# Reading a nanobody interface on a Rhodopseudomonas DUF1488 protein

The surface covered by this nanobody comprised the end of a helix, the loop following it, the N-terminus and another nearby loop of a DUF1488 domain-containing protein from Rhodopseudomonas. All structures and binding effects here were computed, and only experiments could confirm them.

Target: MTFTSGKFRGYDGDRSVVLFSMMDDYTEVPCAISSDAMDFLDGAKRTPAAQREQQFMRLRASIEQRAEHKFVHAELEGNPAGVILRSIDFR

Starting nanobody: QVQLVESGGGVVQAGGSLRLSCAASGSDAIIGIMAWYRQAPGNVRRLVAAISADGGNKNYEDSVRGRFTISRDNAENTVSLQMNSLKPEDTAIYYCNVYPRYRGSSRYSASWGQGTQVTVSS

Predicted structure:
């Protein structure tokens, strides 16, 4: 079974990331994507914090596909272990 | 379809050790990540440890780091979890998990073992 969409958890301005999750039947994988990575995907610059949720939802399929790929290759980090996406992950 | 056979669970006193093993069979799919999850009563399954296909990336839940060691044998398609210095908090059903990629598919599919009980008494 492939991961399904999990939750949008919010924008963390101090770390400049959107926090989200991916889910399967039994697990929830914590994930983050940097604001720079989202702007890169979107062709945008300096997207305001208030727009980060809409931006994430617009890009969600691409973001989740890349996160799944990192997960299945054990490219995990953080505590709890999960997937962090940065601009380099989309180049 | 990949089938997973888990072994090695049981009852052990705190401070003891157990070694879990899981063999993947029954498919020509490429086995990438191999992982162990655990589920305590009333909780969701949580990642305990994961290991990449070439063994170069290993990840551990913070509560087990330094006590548990994940390893794999690609000739046998087997993943193992050496669990040392066991604590009552480690009591759970432990599940083997893989994400094989089948020929002709661009997506990964989860496969799960049936689970093996680990009980750590004080």
């Amino acid at each position: 079974m492939t991961f399904t969409s999990g939750k949008f958890r919010g924008y963390d301005g101090d770390r400049s990331v959107v926090l989200f999750s991916m889910m399967d039947d039994y697990t929830e994988v914590p994930c983050a994507i940097s604001s720079d990575a989202m702007d890169f995907l979107d062709g945008a610059k300096r997207t305001p914090a208030a727009q980060r949720e809409q931006q994430f939802m617009r890009l969600r399929a691409s973001i989740e596909q890349r996160a799944e790929h990192k997960f299945v290759h054990a490219e995990l980090e953080g505590n709890p272990a999960g997937v962090i996406l940065r601009s380099i992950d989309f180049r | 379809q990949v089938q997973l056979v888990e072994s090695g669970g049981g009852v052990v006193q705190a401070g003891g050790s157990l070694r879990l093993s899981c063999a993947a069979s029954g498919s020509d799919a490429i086995i990438g990540i191999m992982a162990w999850y655990r589920q305590a009563p009333g909780n969701v399954r949580r990642l305990v440890a994961a290991i990449s296909a070439d063994g170069g990336n290993k990840n551990y839940e913070d509560s087990v780091r330094g006590r548990f060691t994940i390893s794999r044998d690609n000739a046998e398609n087997t993943v193992s979890l050496q669990m040392n210095s066991l604590k009552p908090e480690d009591t759970a059903i432990y599940y083997c998990n893989v994400y094989p990629r089948y020929r002709g598919s661009s997506r990964y599919s989860a496969s799960w073992g049936q689970g093996t009980q680990v009980t750590v008494s004080s």

Numbering runs sequentially along each chain, without an antibody scheme. Each variant was made from, and compared with, the best design so far, called the parent. Mutations always refer to the nanobody.

## 1. A50Q+N59F

In CDR2, Ala50 grazed target Leu76, while Asn59 rested against that leucine and hydrogen-bonded to its backbone. Predicted binding was sharply reduced. No reliable binding mode emerged. Glutamine may have crowded the space and phenylalanine could not keep the hydrogen bond, but this pair could not separate those effects.

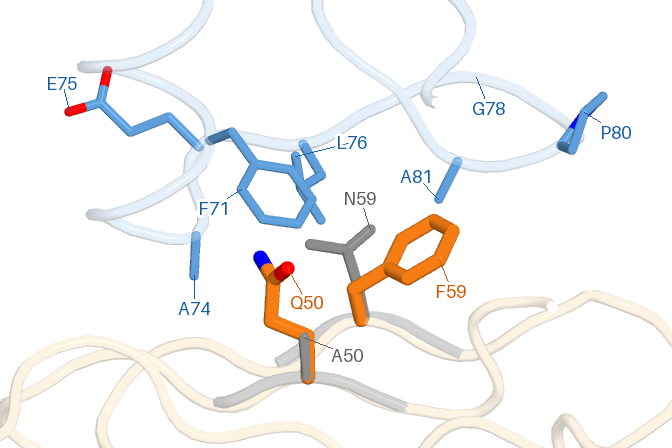
A50Q+N59F laid onto the parent's pose near target Ala74, Leu76 and Ala81, with old side chains gray, new ones orange and target residues blue. These views use one predicted model apiece and draw its polar contacts as dashes; the text follows the consensus of the predictions, so the two can differ.

## 2. G32S

Gly32 in CDR1 only brushed target Val72. The mutation improved predicted binding, making this the parent. Serine lightly touched target Val72 and His73, while Asn59 lost its hydrogen bond to target Leu76. These contacts hardly explained the gain, though replacing a flexible glycine may have steadied the loop.

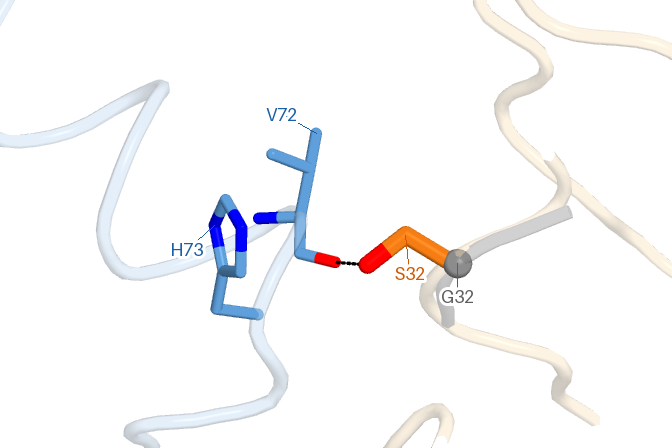
G32S beside target Val72 and His73.

## 3. I33Y+Y108S

Ile33 in CDR1 nestled against target Phe71, Val72 and Ala74, with a backbone-to-backbone hydrogen bond to Val72. Tyr108 in CDR3 also covered that valine and made a backbone hydrogen bond to target Thr2. Predicted binding was greatly reduced, and the complex could not be modelled reliably. Enlarging one side chain while shrinking the other plausibly spoiled the hydrophobic fit.

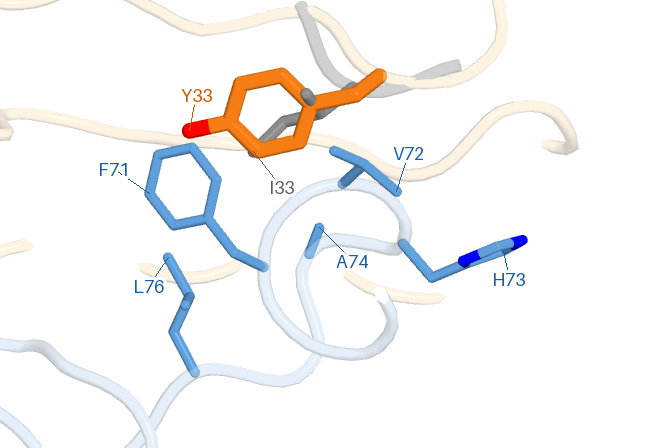
I33Y among target Phe71, Val72 and Ala74.

## 4. A50P+R107I

Ala50 sat just within reach of target Leu76, and Arg107 in CDR3 skimmed target Thr2. The pair reduced predicted binding heavily, leaving the nanobody's placement uncertain. Such faint contacts explained little, but proline lacks a backbone NH and may have distorted the strand leading into CDR2.

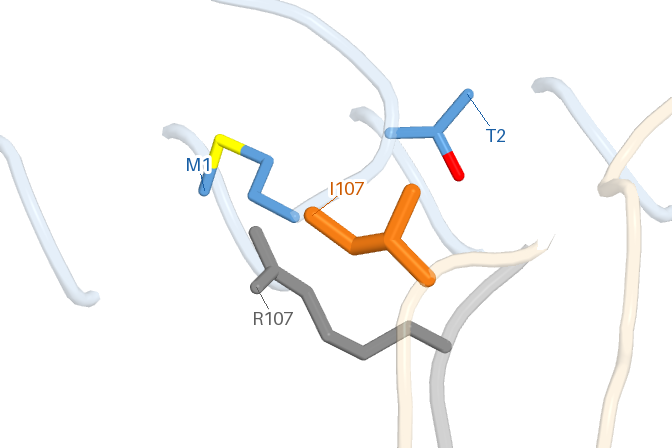
R107I laid onto the parent's pose near target Met1 and Thr2.

## 5. S32G+Y99R

Ser32 lightly touched target Val72 and His73. Tyr99 in CDR3 lay against target Phe3, Phe71 and Val72 and hydrogen-bonded to target Asp24. Predicted binding was much reduced, with no dependable docking. Since S32G merely restored the starting residue, Y99R was the likely cause: a long, charged side chain probably suited this largely hydrophobic patch poorly.

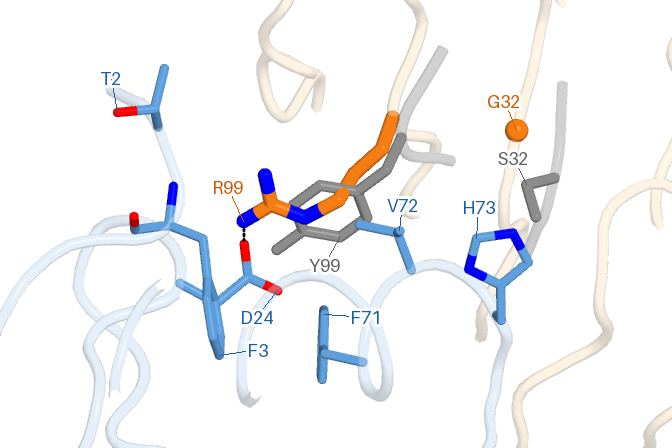
Y99R+S32G with target Phe3, Asp24, Phe71 and Val72.

## 6. A50I+S52V

Both CDR2 residues made only glancing contacts, Ala50 with target Leu76 and Ser52 with target His73 and Ala74. Here predicted binding was strongly reduced. No trustworthy complex formed, perhaps because the branched side chains needed more room than either site offered.

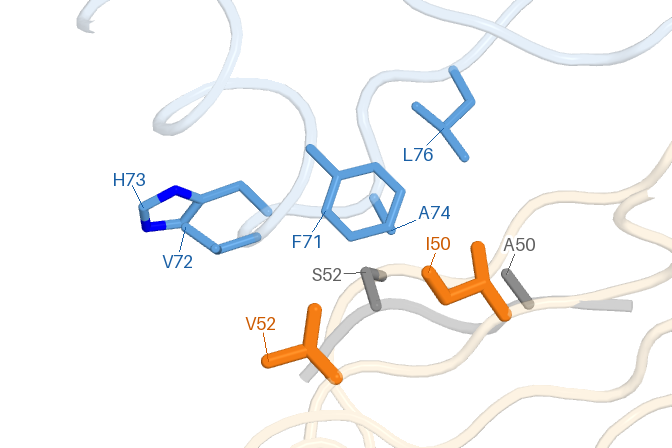
A50I+S52V near target His73, Ala74 and Leu76.

## 7. A50M+Y108I

Ala50 bordered target Leu76, while Tyr108 covered target Val72 and bonded through the backbone to target Thr2. The result was severely reduced predicted binding and an unresolved binding mode. Every replacement of Ala50 had now fared badly, suggesting a need for alanine's small size, although each came with another mutation.

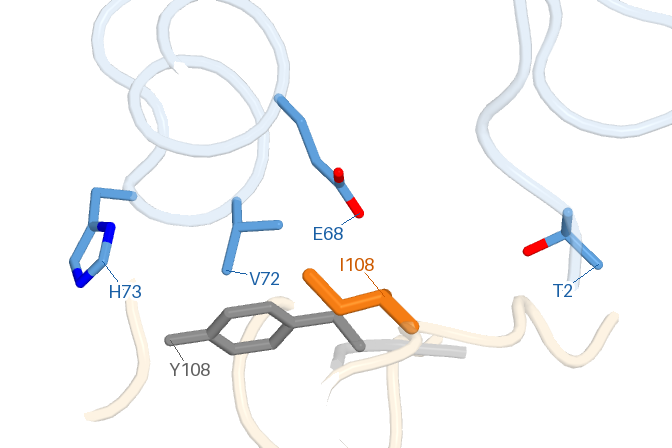
Y108I near target Thr2, Glu68 and Val72.

## 8. S32E+Y99H

Ser32 skirted target Val72 and His73, and Tyr99 contacted target Phe3, Phe71, Val72 and Asp24. Together the mutations improved predicted binding, and both were carried forward.

Glu32 remained peripheral. His99 kept the hydrophobic contacts but gave up the hydrogen bond to target Asp24. In CDR2, Asn57 gained a hydrogen bond to the backbone of target His73, and Asn59 regained its bond to target Leu76. A smaller ring may have let the nanobody settle closer, but neither mutation was tested alone.

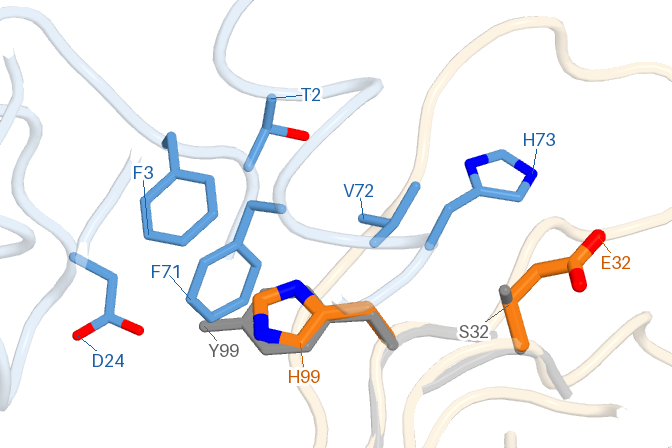
Y99H+S32E with target Phe3, Asp24, Phe71, Val72 and His73.

## 9. E32Y+S52A

Glu32 brushed target Val72 and His73, and Ser52 brushed target His73 and Ala74. Predicted binding was reduced by a wide margin. Tyr32 made fuller contact with both its neighbors, Ala52 stayed marginal, and His99 gained a hydrogen bond to target Asp24. However, framework Trp112 lost contact with target Tyr26, hinting that the local gains came with an unfavorable shift of the nanobody.

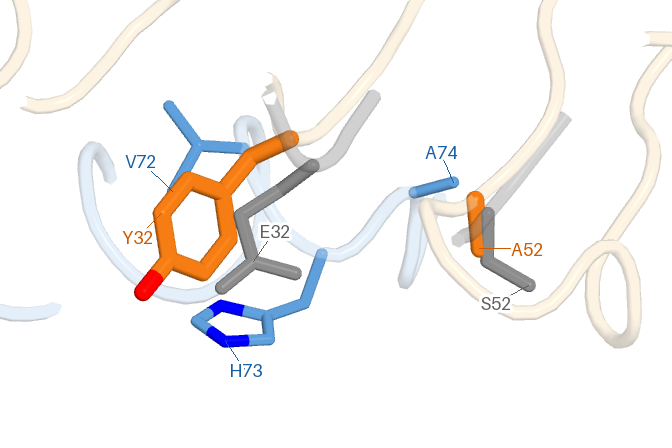
E32Y+S52A beside target Val72, His73 and Ala74.

## 10. N59H+Y108L

Asn59 held target Leu76 through side-chain contact and a hydrogen bond, while Tyr108 leaned on target Val72. This variant reduced predicted binding.

His59 touched target Leu76, Glu77 and Ala81 and bonded to the backbone of target Gly78. Leu108 met target Glu68 and Val72 and made a backbone bond to target Thr2. His99 and Trp112 gained hydrogen bonds to target Asp24 and Asp25, respectively. The losses apparently weighed more: Asp62's hydrogen bond to target Asn79, Arg107's salt bridge with target Glu68, and Ala110's backbone bond to target Met1.

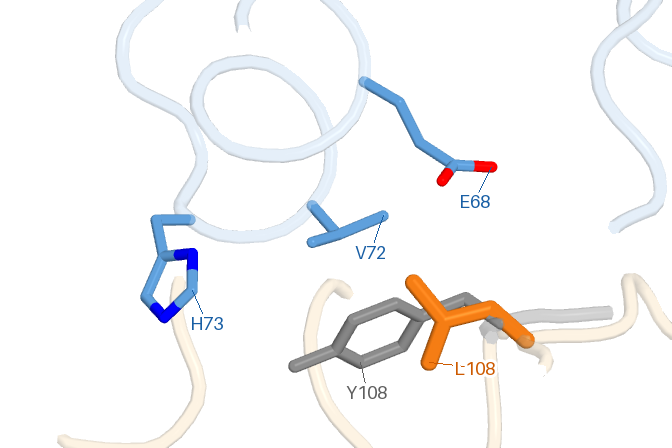
Y108L near target Glu68, Val72 and His73.

## 11. H99G+R107H

His99 sat against target Phe3, Phe71 and Val72, while Arg107 touched target Thr2 and formed a salt bridge with target Glu68. Predicted binding was drastically reduced, with no credible placement. Glycine probably left a cavity where the ring had been, and the shorter, mostly neutral histidine was unlikely to preserve the salt bridge.

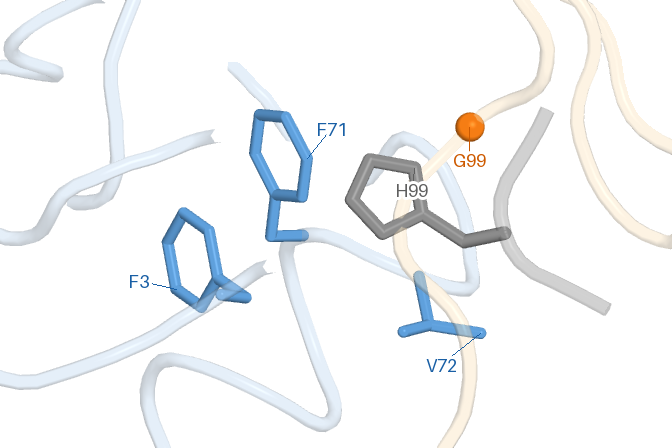
H99G facing target Phe3, Phe71 and Val72.

## 12. S52A+Y108L

Ser52 grazed target His73 and Ala74, and Tyr108 covered target Val72. Combining these mutations greatly reduced predicted binding.

Ala52 pressed against target His73, Leu108 met target Glu68 and Val72, and Trp112 gained contact and a hydrogen bond with target Asp25. But Ile33 lost its backbone bond to target Val72, and His99 separated from target Phe3 and Val72. Loosening this central patch was the likely cost. Both mutations had appeared in other unfavorable pairs, so neither could be singled out.

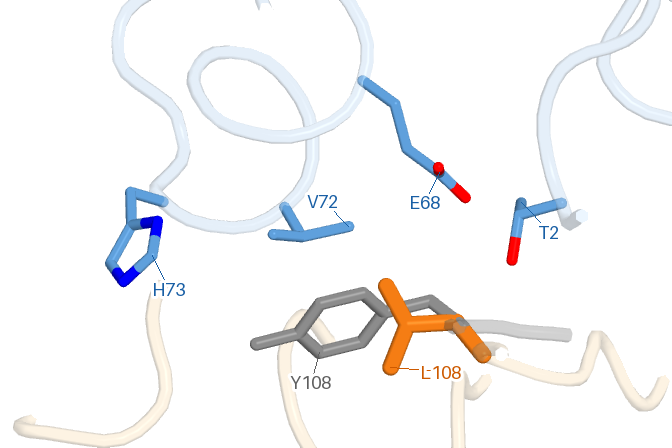
Y108L with target Thr2, Glu68 and Val72.

## 13. N59F

Asn59 lay against target Leu76 and hydrogen-bonded to its backbone. Predicted binding was essentially unchanged, and the parent was kept. Phe59 spread across target Leu76, Glu77 and Ala81, while Leu47 reached target Ala81 and Glu32 moved against target Val72. Added packing seemingly offset the lost hydrogen bond. This pointed to A50Q as the problem in variant 1, although the parent differed.

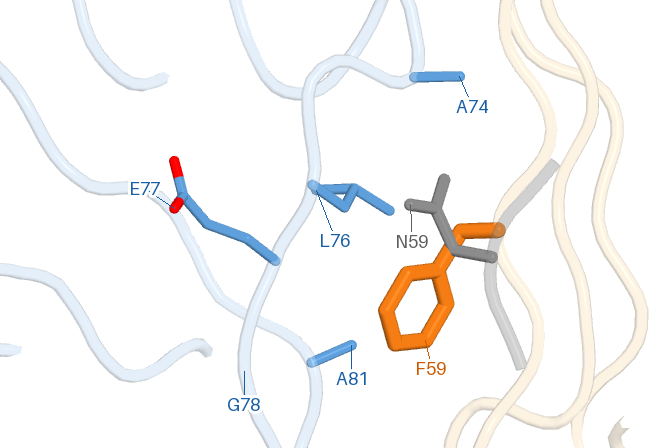
N59F near target Leu76, Glu77 and Ala81.

## 14. G56R+P100S

Neither Gly56 in CDR2 nor Pro100 in CDR3 made lasting contact with the target. Predicted binding was improved, and this variant became the parent.

The new residues also stayed clear of the target. Elsewhere, Glu32 settled against target Val72, and His99 gained contact and a hydrogen bond with target Thr2. Arg107's salt bridge and Ala110's bond to target Met1 disappeared. The benefit was presumably indirect: removing proline might have let the adjacent His99 adjust, but G56R could also have contributed.

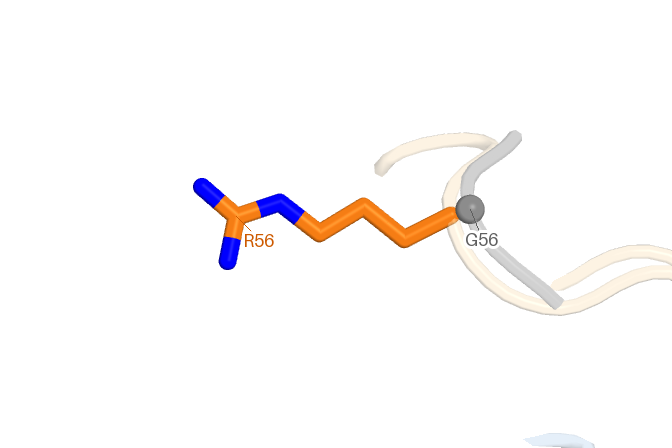
G56R, with no target residue close enough to be drawn.

## 15. I33N+H99D

Ile33 contacted target Phe71, Val72 and Ala74, with a backbone bond to Val72. His99 met target Thr2, Phe3, Phe71 and Val72 and hydrogen-bonded to Thr2. Predicted binding was steeply reduced, and no convincing complex remained. Burying an amide and a carboxylate against hydrophobic residues was probably costly, and target Asp24 may have repelled Asp99.

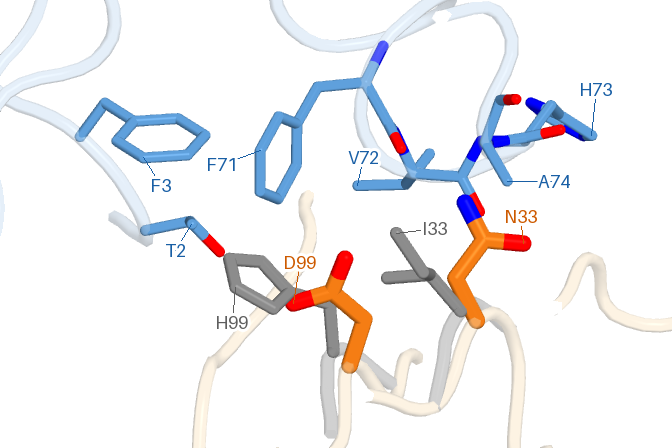
H99D+I33N laid onto the parent's pose near target Phe3, Phe71, Val72 and Ala74.

## 16. I33N

Ile33 fitted against target Phe71, Val72 and Ala74 and paired with the backbone of Val72. Alone, this mutation strongly reduced predicted binding.

Asn33 retained its contact and backbone bond with target Val72 and added a hydrogen bond to the backbone of target Phe71, but lost the packing against Phe71 and Ala74. His99 exchanged its hydrogen bond to target Thr2 for one to target Asp24 and left target Phe3. Trp112 shifted from target Thr27 toward target Asp25. New hydrogen bonds apparently could not replace isoleucine's hydrophobic fit.

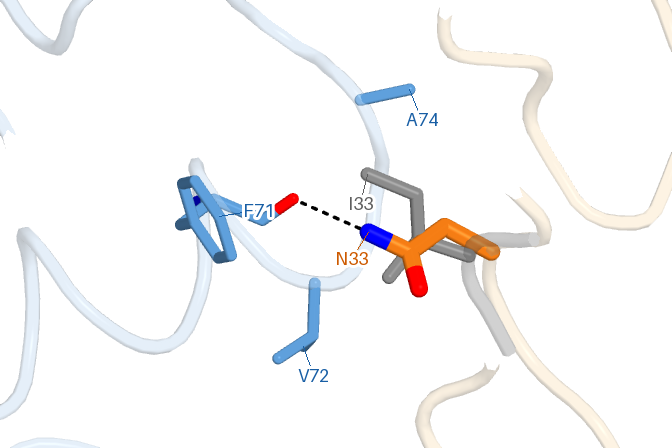
I33N against target Phe71, Val72 and Ala74.

## The resulting design

Variant 14 was best overall, carrying G32E+G56R+Y99H+P100S relative to the start. Its predicted binding was greatly improved, and its interface was modelled with confidence.

Final nanobody: QVQLVESGGGVVQAGGSLRLSCAASGSDAIIEIMAWYRQAPGNVRRLVAAISADGRNKNYEDSVRGRFTISRDNAENTVSLQMNSLKPEDTAIYYCNVHSRYRGSSRYSASWGQGTQVTVSS

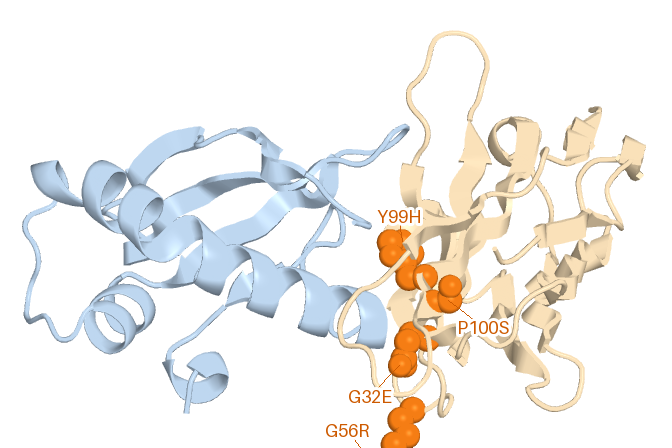
The final complex, with the target pale blue, the nanobody pale orange and side chains differing from the start as orange spheres.

## What this target wants

The predictions favored a close fit around target Phe71 and Val72. On the nanobody, that meant hydrophobic Ile33 with its backbone hydrogen bond, a ring at position 99 (histidine in the best design), and Tyr108 over the valine. Asn57 and Asn59 supplied hydrogen bonds to the target backbone, though position 59 also tolerated phenylalanine. Framework Tyr37, Arg45 and Trp112 covered target Tyr26 and Thr27, and Asp62 bonded to target Asn79, but these were never mutated.

The models disfavored asparagine at position 33 and arginine at 99. On evidence from paired mutations only, they also favored keeping Ala50 and Ser52 and avoiding tyrosine at 32 or 33 and glycine or aspartate at 99. Added contacts, including bonds to target Asp24 or Asp25, did not reliably help. The predicted gains came with changes that preserved the hydrophobic center, some at positions that scarcely touched the target.